Designing a minibinder against Staphylococcus FlgN

A surface that mixes oily and charged side chains poses a chemical problem: a binder must shield the former from water without leaving the latter buried and unpaired. The helices of the Staphylococcus flagellar protein FlgN presented such a surface to a 94-residue minibinder. All structures and binding effects described here were computed, not measured.

Target sequence: MSKLHNEVKETQSLVDDIEKLGYKALDKDDLELINKFIEALEPYLQTVDSTINALENKLNDKYCGETEKELLFYNYKSRELHRLVPELKKHAINTKASLVAQGGYHGNSEVVRSA

Starting binder sequence: NDDDDDDEDEEELKEQAKELLEFALEFIERLRRKARRASNEASARILKSYGKLFIQKAKVIPDEDDEDVEELLELVLEAFEELEDEAAKRDDDD

Here is the predicted structure of the unmutated complex.
């Protein structure tokens, strides 16, 4: 647990480093992978939260040490991932803005091209 | 008979965890290749910082009992170690 708390602290420092150094090292394909990760992460979090609710109900119905241990782990996971999702989204938005500024903007023409 | 209801969510979590780690692995491997080609230390440092950010998220994904997911996490961590090595080489090659 103390190792993980240090990692949370380190995450905040890494975000600061990225913001200072810019988002220019990533390209469009890298941004696509970040977005795919976020898109996969959101339903994963929904399943995690659903699992927490199920474990809480199971624990309320009958105390079980194994269930309590599992609930604590899932609560930890949910907390960390809910905190990290908006940070990833922020990085994706900033990376996209950097790519637009560097290479021109062409994502809109694909969306608007209907006729 | 006493544990039937939790298995479906657990299996779904495993599949979702594998997908997340596969995206993370692909991303880290791309960063490693970019770090190998990086022209200067600053670019390599940014790539390492992004890799480290993803590693932190990847580490919380496996459940305690998910051996298959833990193996995939090991591949992600190995790829990140290689990214760190490539970034260090860029510092020396400059």

Each candidate was built on the baseline, the best design so far, and compared with it. Substitutions always refer to the binder.

The first candidate combined L13A and F54L. L13, in the first helix, had packed against target Y44, T47, V48 and Y74, and F54, in the second, against target F37 and L88. Following these substitutions, the complex showed severely impaired predicted binding. Alanine only grazed the target and leucine made no steady contact, so shrinking these side chains probably left nonpolar surface uncovered.

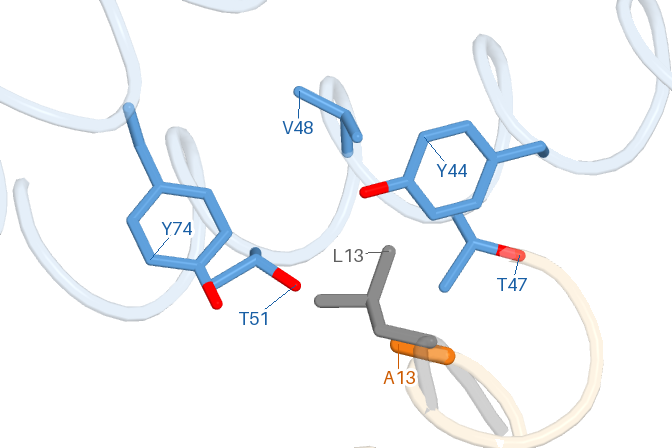
L13A beside target Y44, T47, V48 and Y74, with the old side chain gray, the new one orange and target residues blue. In every panel, a dashed line is a polar contact in that particular model; some don't hold up in repeat predictions, and the text doesn't count them.

Next came L20F and F54M. L20 had rested on target F37, A40, L41 and Y44, and F54 on target F37 and L88. This pair likely made a far poorer binder than the baseline. F20 lost target A40 and Y44, while M54 kept only target F37. A rigid ring may have fitted badly where leucine sat, although the substitutions were not separated.

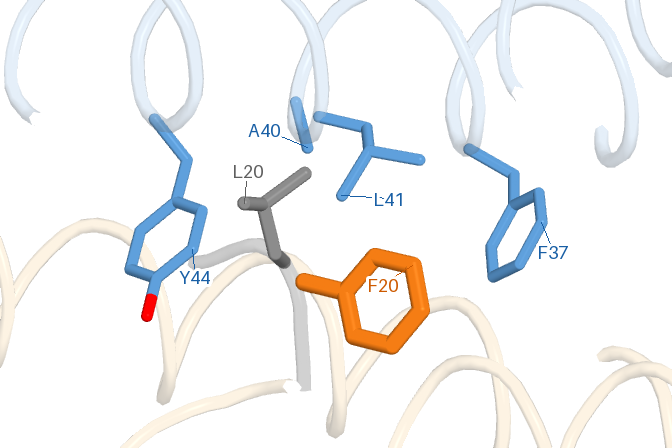
L20F with target F37, A40, L41 and Y44.

E12I and F23L altered a glutamate that skimmed target T47 and a ring lying on target K36, F37 and A40. The variant's engagement with the target likely intensified, and it became the baseline. I12 still only skimmed the target, and L23 gave up target A40, so the contacts did not explain the gain.

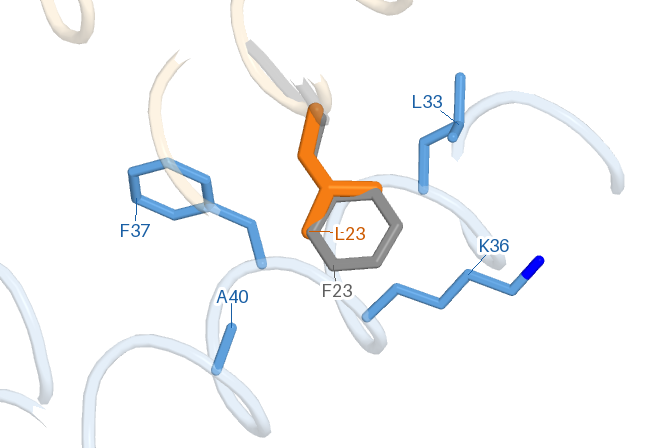
F23L with target K36, F37 and A40.

Q56W and V60H replaced a glutamine hydrogen-bonded to target E10 and T11 and a valine packed on target Y76, K77, E80 and L81. With these substitutions, modelled binding was greatly impaired. W56 touched only target E7, and H60 only target Y76. The rings apparently could not reproduce the earlier bonds and packing.

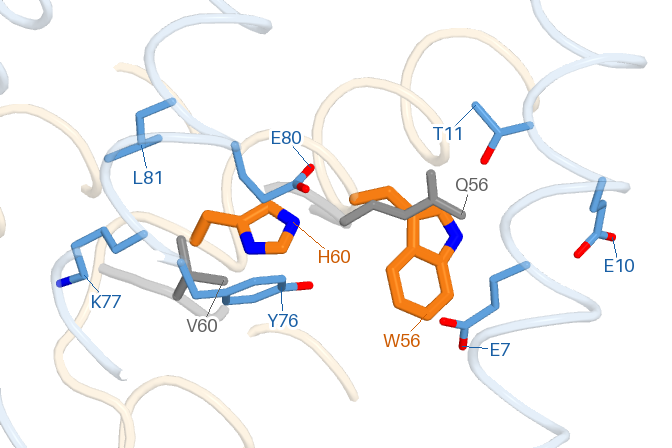
V60H and Q56W with target E7, E10, T11, Y76, E80 and L81.

The next candidate carried D9L and K57F. D9 had hardly reached target T47 and S50, while K57 lay on target L84 and formed a salt bridge with target E80. This was likely a better binder, and both substitutions were kept. L9 packed on target S50 and T51, and F57 settled among target F37, L41, L81, L84, V85 and L88. Burying a ring in this hydrophobic pocket plausibly outweighed the lost salt bridge, though L9 may also have contributed.

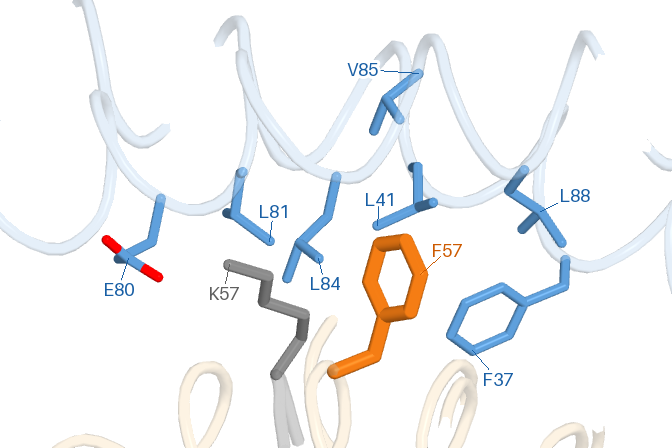
K57F with target F37, L41, E80, L81, L84 and L88.

L23W and L47M changed leucines that touched target K36 and F37, and target A25, respectively. Predicted engagement faded. W23 added target A40 and M47 retained its partner, but binder F54 lost target I34 and binder D63 lost its hydrogen bond to target Y74. The added bulk may have shifted the binder.

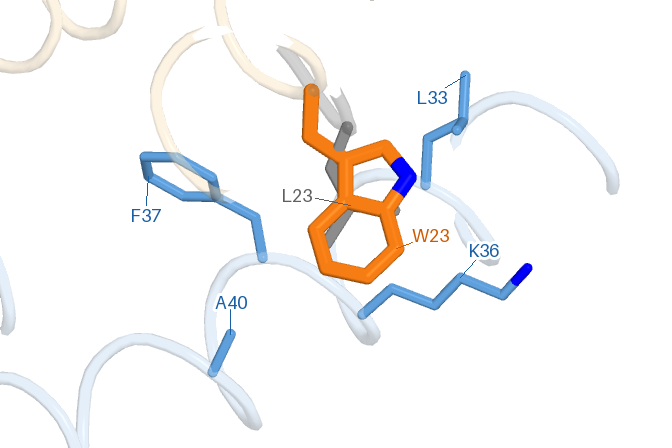
L23W with target K36, F37 and A40.

Y50W was paired with F57V. Y50 had packed on target I18, Y23 and L26 and hydrogen-bonded to target T95, while F57 filled the pocket. The complex showed essentially unchanged predicted binding, and the baseline stood. W50 lost the hydrogen bond but added target I34 and H91, while V57 kept target F37, L41 and L84. Either the effects cancelled, or a smaller hydrophobic residue sufficed at 57.

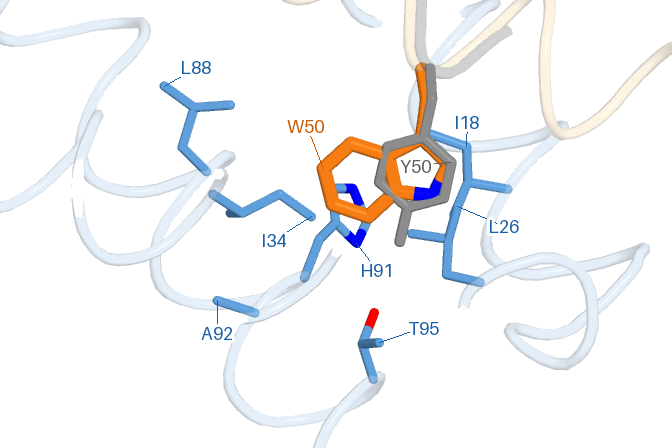
Y50W with target I18, L26, I34, H91 and T95.

F27M, Y50V and L53V followed. F27 had lain on target D30, L33 and I34, Y50 held the contacts just described, and L53 only brushed residues including target L84 and L88. The trio likely made a better binder and became the baseline. M27 kept the same partners, V50 met target H91, V53 packed on target E87 and L88, and binder S49 gained a hydrogen bond to target H91. Smaller side chains perhaps let the second helix settle against this region, but no single substitution could be credited.

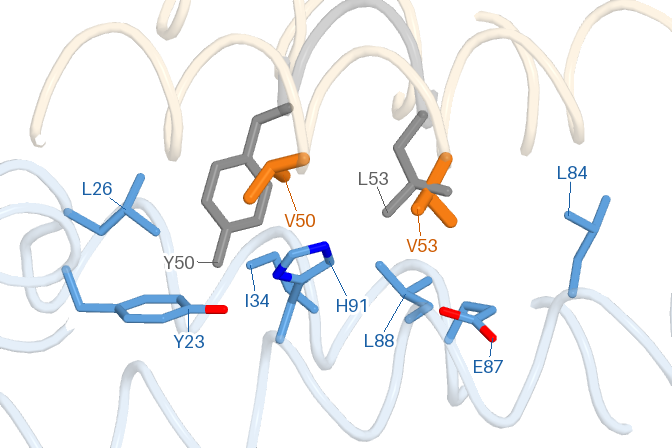
Y50V and L53V with target Y23, L26, E87, L88 and H91.

Q56W was then combined with F57S. Q56 by now hydrogen-bonded to target R83 and packed on target L84, beside F57 in its pocket. The variant's engagement likely weakened. W56 kept target L84 and bonded to target E80, but S57 touched only target F37. Serine, small and polar, presumably left the pocket largely empty.

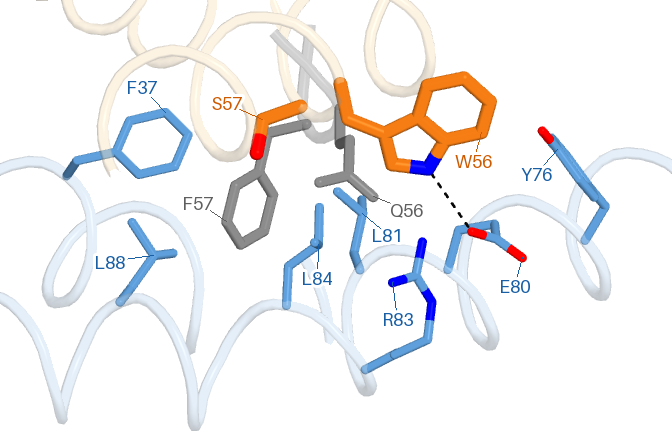
F57S and Q56W with target F37, E80, R83, L84 and L88.

L9Y and I46D replaced residues resting on target S50 and on target G22 and Y23, respectively. Following these substitutions, computed binding was impaired. Y9 added target T47, while D46 bonded to the backbone of target G22 but left Y23, and binder S49 and Q56 lost their hydrogen bonds. Putting a charge against a nonpolar patch may have been costly.

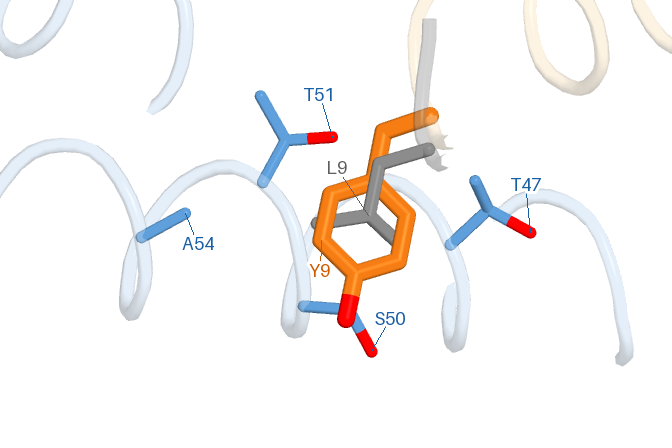
L9Y with target T47, S50 and T51.

E26K and V60I changed a glutamate lying on target L33 and a valine on target K77, E80 and L81. The candidate was likely on par with the baseline and was set aside. Both new residues kept those partners, suggesting that position 26 supplied packing regardless of its charge.

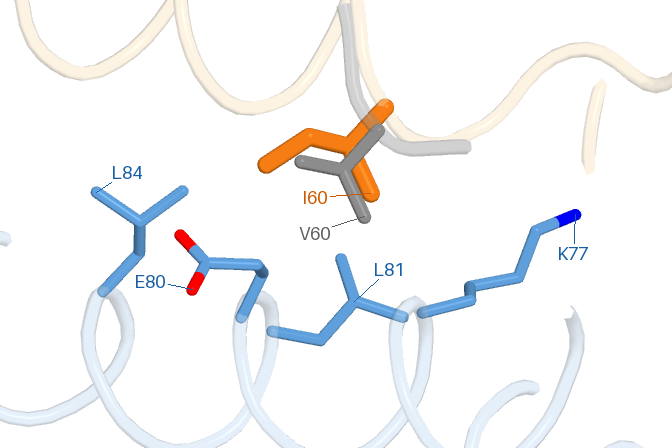
V60I with target K77, E80 and L81.

S49D, V53I and I61D came together. S49 had bonded to target H91, V53 had packed on target E87 and L88, and I61 had packed on target Y44 while its backbone bonded to target Y44 and K77. Modelled engagement diminished. I53 kept its partners, but both aspartates made only glancing contact. Carboxylates are costly to strip of water, which may have disfavored them here.

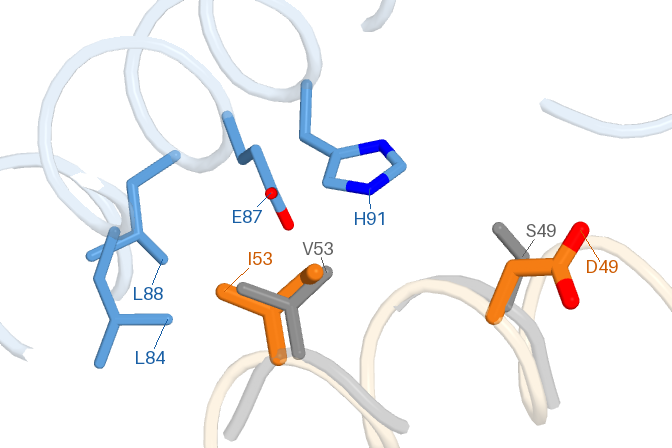
V53I and S49D with target E87, L88 and H91.

L9Q, F54W and I61L altered the residues lying on target S50, on target I34, F37 and L88, and on target Y44, respectively. The complex showed impaired predicted binding. Q9 bonded to target T51, W54 kept its partners, and L61 exchanged target Y44 for F37 and L81. Binder Q16 lost its hydrogen bonds, hinting that the first helix had been displaced.

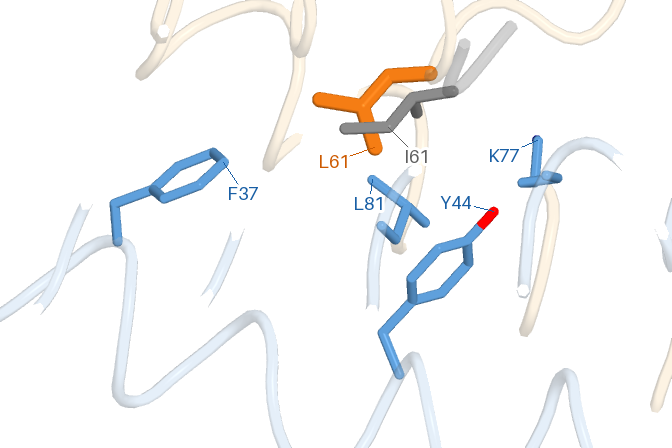
I61L with target F37, Y44, K77 and L81.

Q56R and R90V changed the glutamine bonded to target R83 and a third-helix arginine with no steady target contact. This binder was expected to match the baseline, which was retained. R56 formed a salt bridge with target E87 but approached the like charge of target R83, effects that may have cancelled. V90 stayed out of the interface.

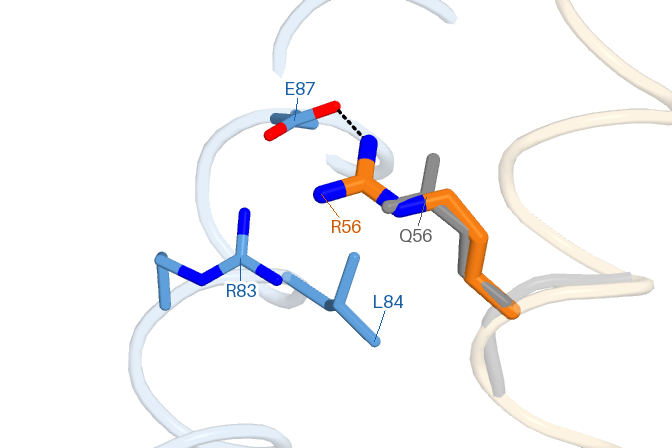
Q56R with target R83, L84 and E87.

F54M returned alongside V60K. F54 had touched target I34, F37 and L88, and V60 target K77, E80 and L81. Engagement likely remained steady, leaving the baseline in place. M54 kept target F37 and L88, and K60 packed on target Y76, E80 and L81, probably through its hydrocarbon stem. This tolerance of methionine pointed to L20F as the likelier cause of the earlier loss, although the baseline had since changed.

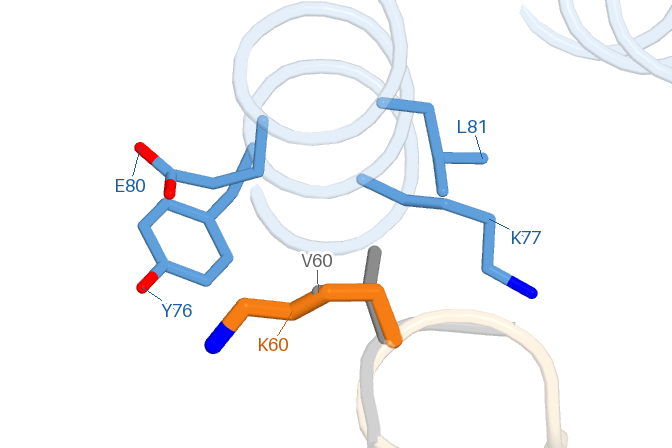
V60K with target Y76, K77, E80 and L81.

K34H, F54S and F57Y altered both phenylalanines on target F37 and a lysine that formed salt bridges with target D27 and D30 and bonded to the backbone of target A25. Predicted binding was severely impaired. H34 held only target D30, S54 made no steady contact, and Y57 scarcely reached target F37. Placing hydroxyl groups against the hydrophobic center while removing salt bridges probably unseated the binder.

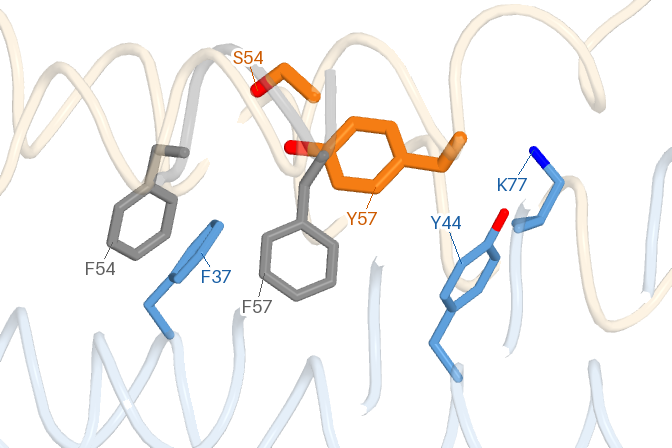
F57Y and F54S with target F37, Y44 and K77, the old binder overlaid on the new pose.

I46L and V53I changed residues packed on target G22 and Y23 and on target E87 and L88. The result was likely comparable to the baseline and was not kept. Those contacts survived and L46 added target L26, although binder S49 lost its hydrogen bond. Both positions seemed to accept similar aliphatic residues, making the aspartates the stronger suspects in the earlier candidates.

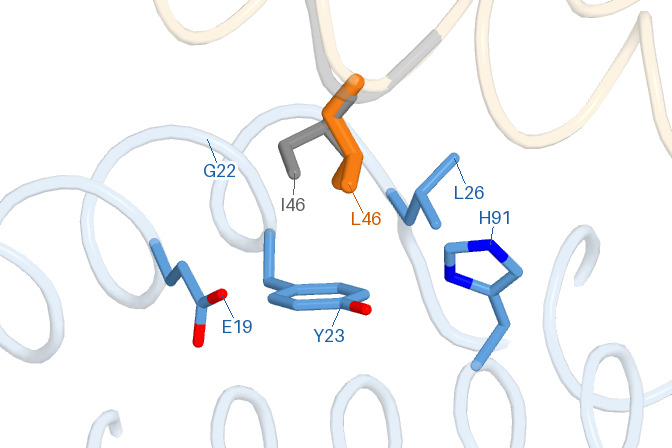
I46L with target G22, Y23 and L26.

Q16L and Q56E replaced a glutamine bonded to target T47 and the backbone of target P43, and another bonded to target R83. Predicted engagement held steady, and the baseline remained. L16 packed on target P43 and Y44, perhaps compensating for the lost bonds. E56 paired with target R83 but neared target E87, mirroring arginine's mix of attraction and repulsion.

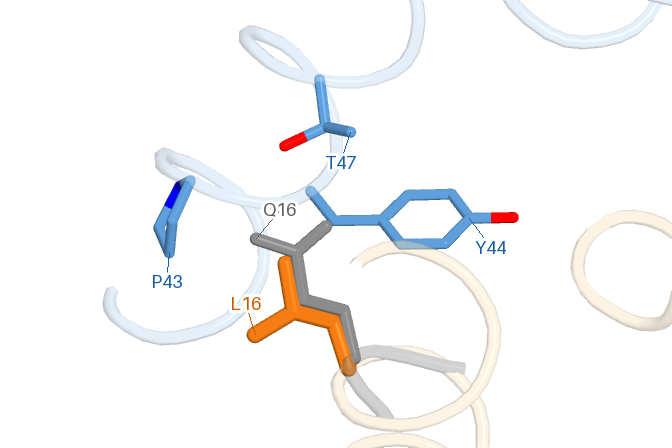
Q16L with target P43, Y44 and T47.

The best design therefore carried D9L, E12I, F23L, F27M, Y50V, L53V and K57F. It was predicted to bind far better than the starting design, with a confidently modelled interface.

Final binder sequence: NDDDDDDELEEILKEQAKELLELALEMIERLRRKARRASNEASARILKSVGKVFIQFAKVIPDEDDEDVEELLELVLEAFEELEDEAAKRDDDD

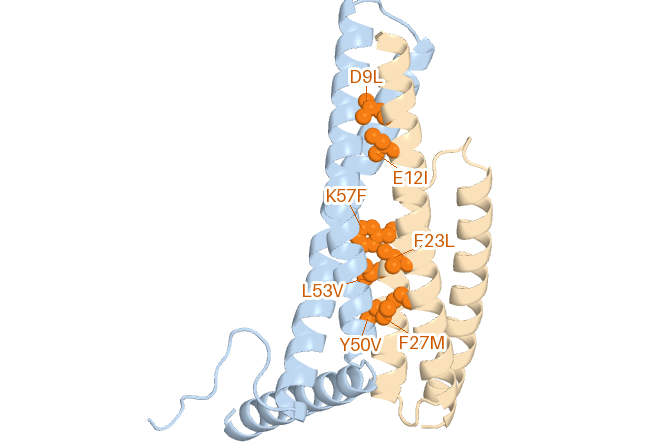
The final complex, with the target pale blue, the binder pale orange and side chains that differ from the start as orange spheres.

The predictions favored a hydrophobic center built around target F37: phenylalanine at binder position 57, phenylalanine or methionine at 54, and leucine at 20. Binder L13 and I61 extended the packing over target Y44, and moderately sized nonpolar residues suited positions 9, 23, 27, 46, 50 and 53. At the rim, binder R30 and K34 paired with target D27 and D30, while positions 16, 26, 56 and 60 allowed some variety without predicted gain.

The predictions disfavored candidates with alanine at binder position 13, serine at 54 or 57, tyrosine at 57, aspartate at 46, 49 or 61, or large rings at 20, 23, 56 or 60. Because these substitutions were always tried in combination, each warning remains an inference.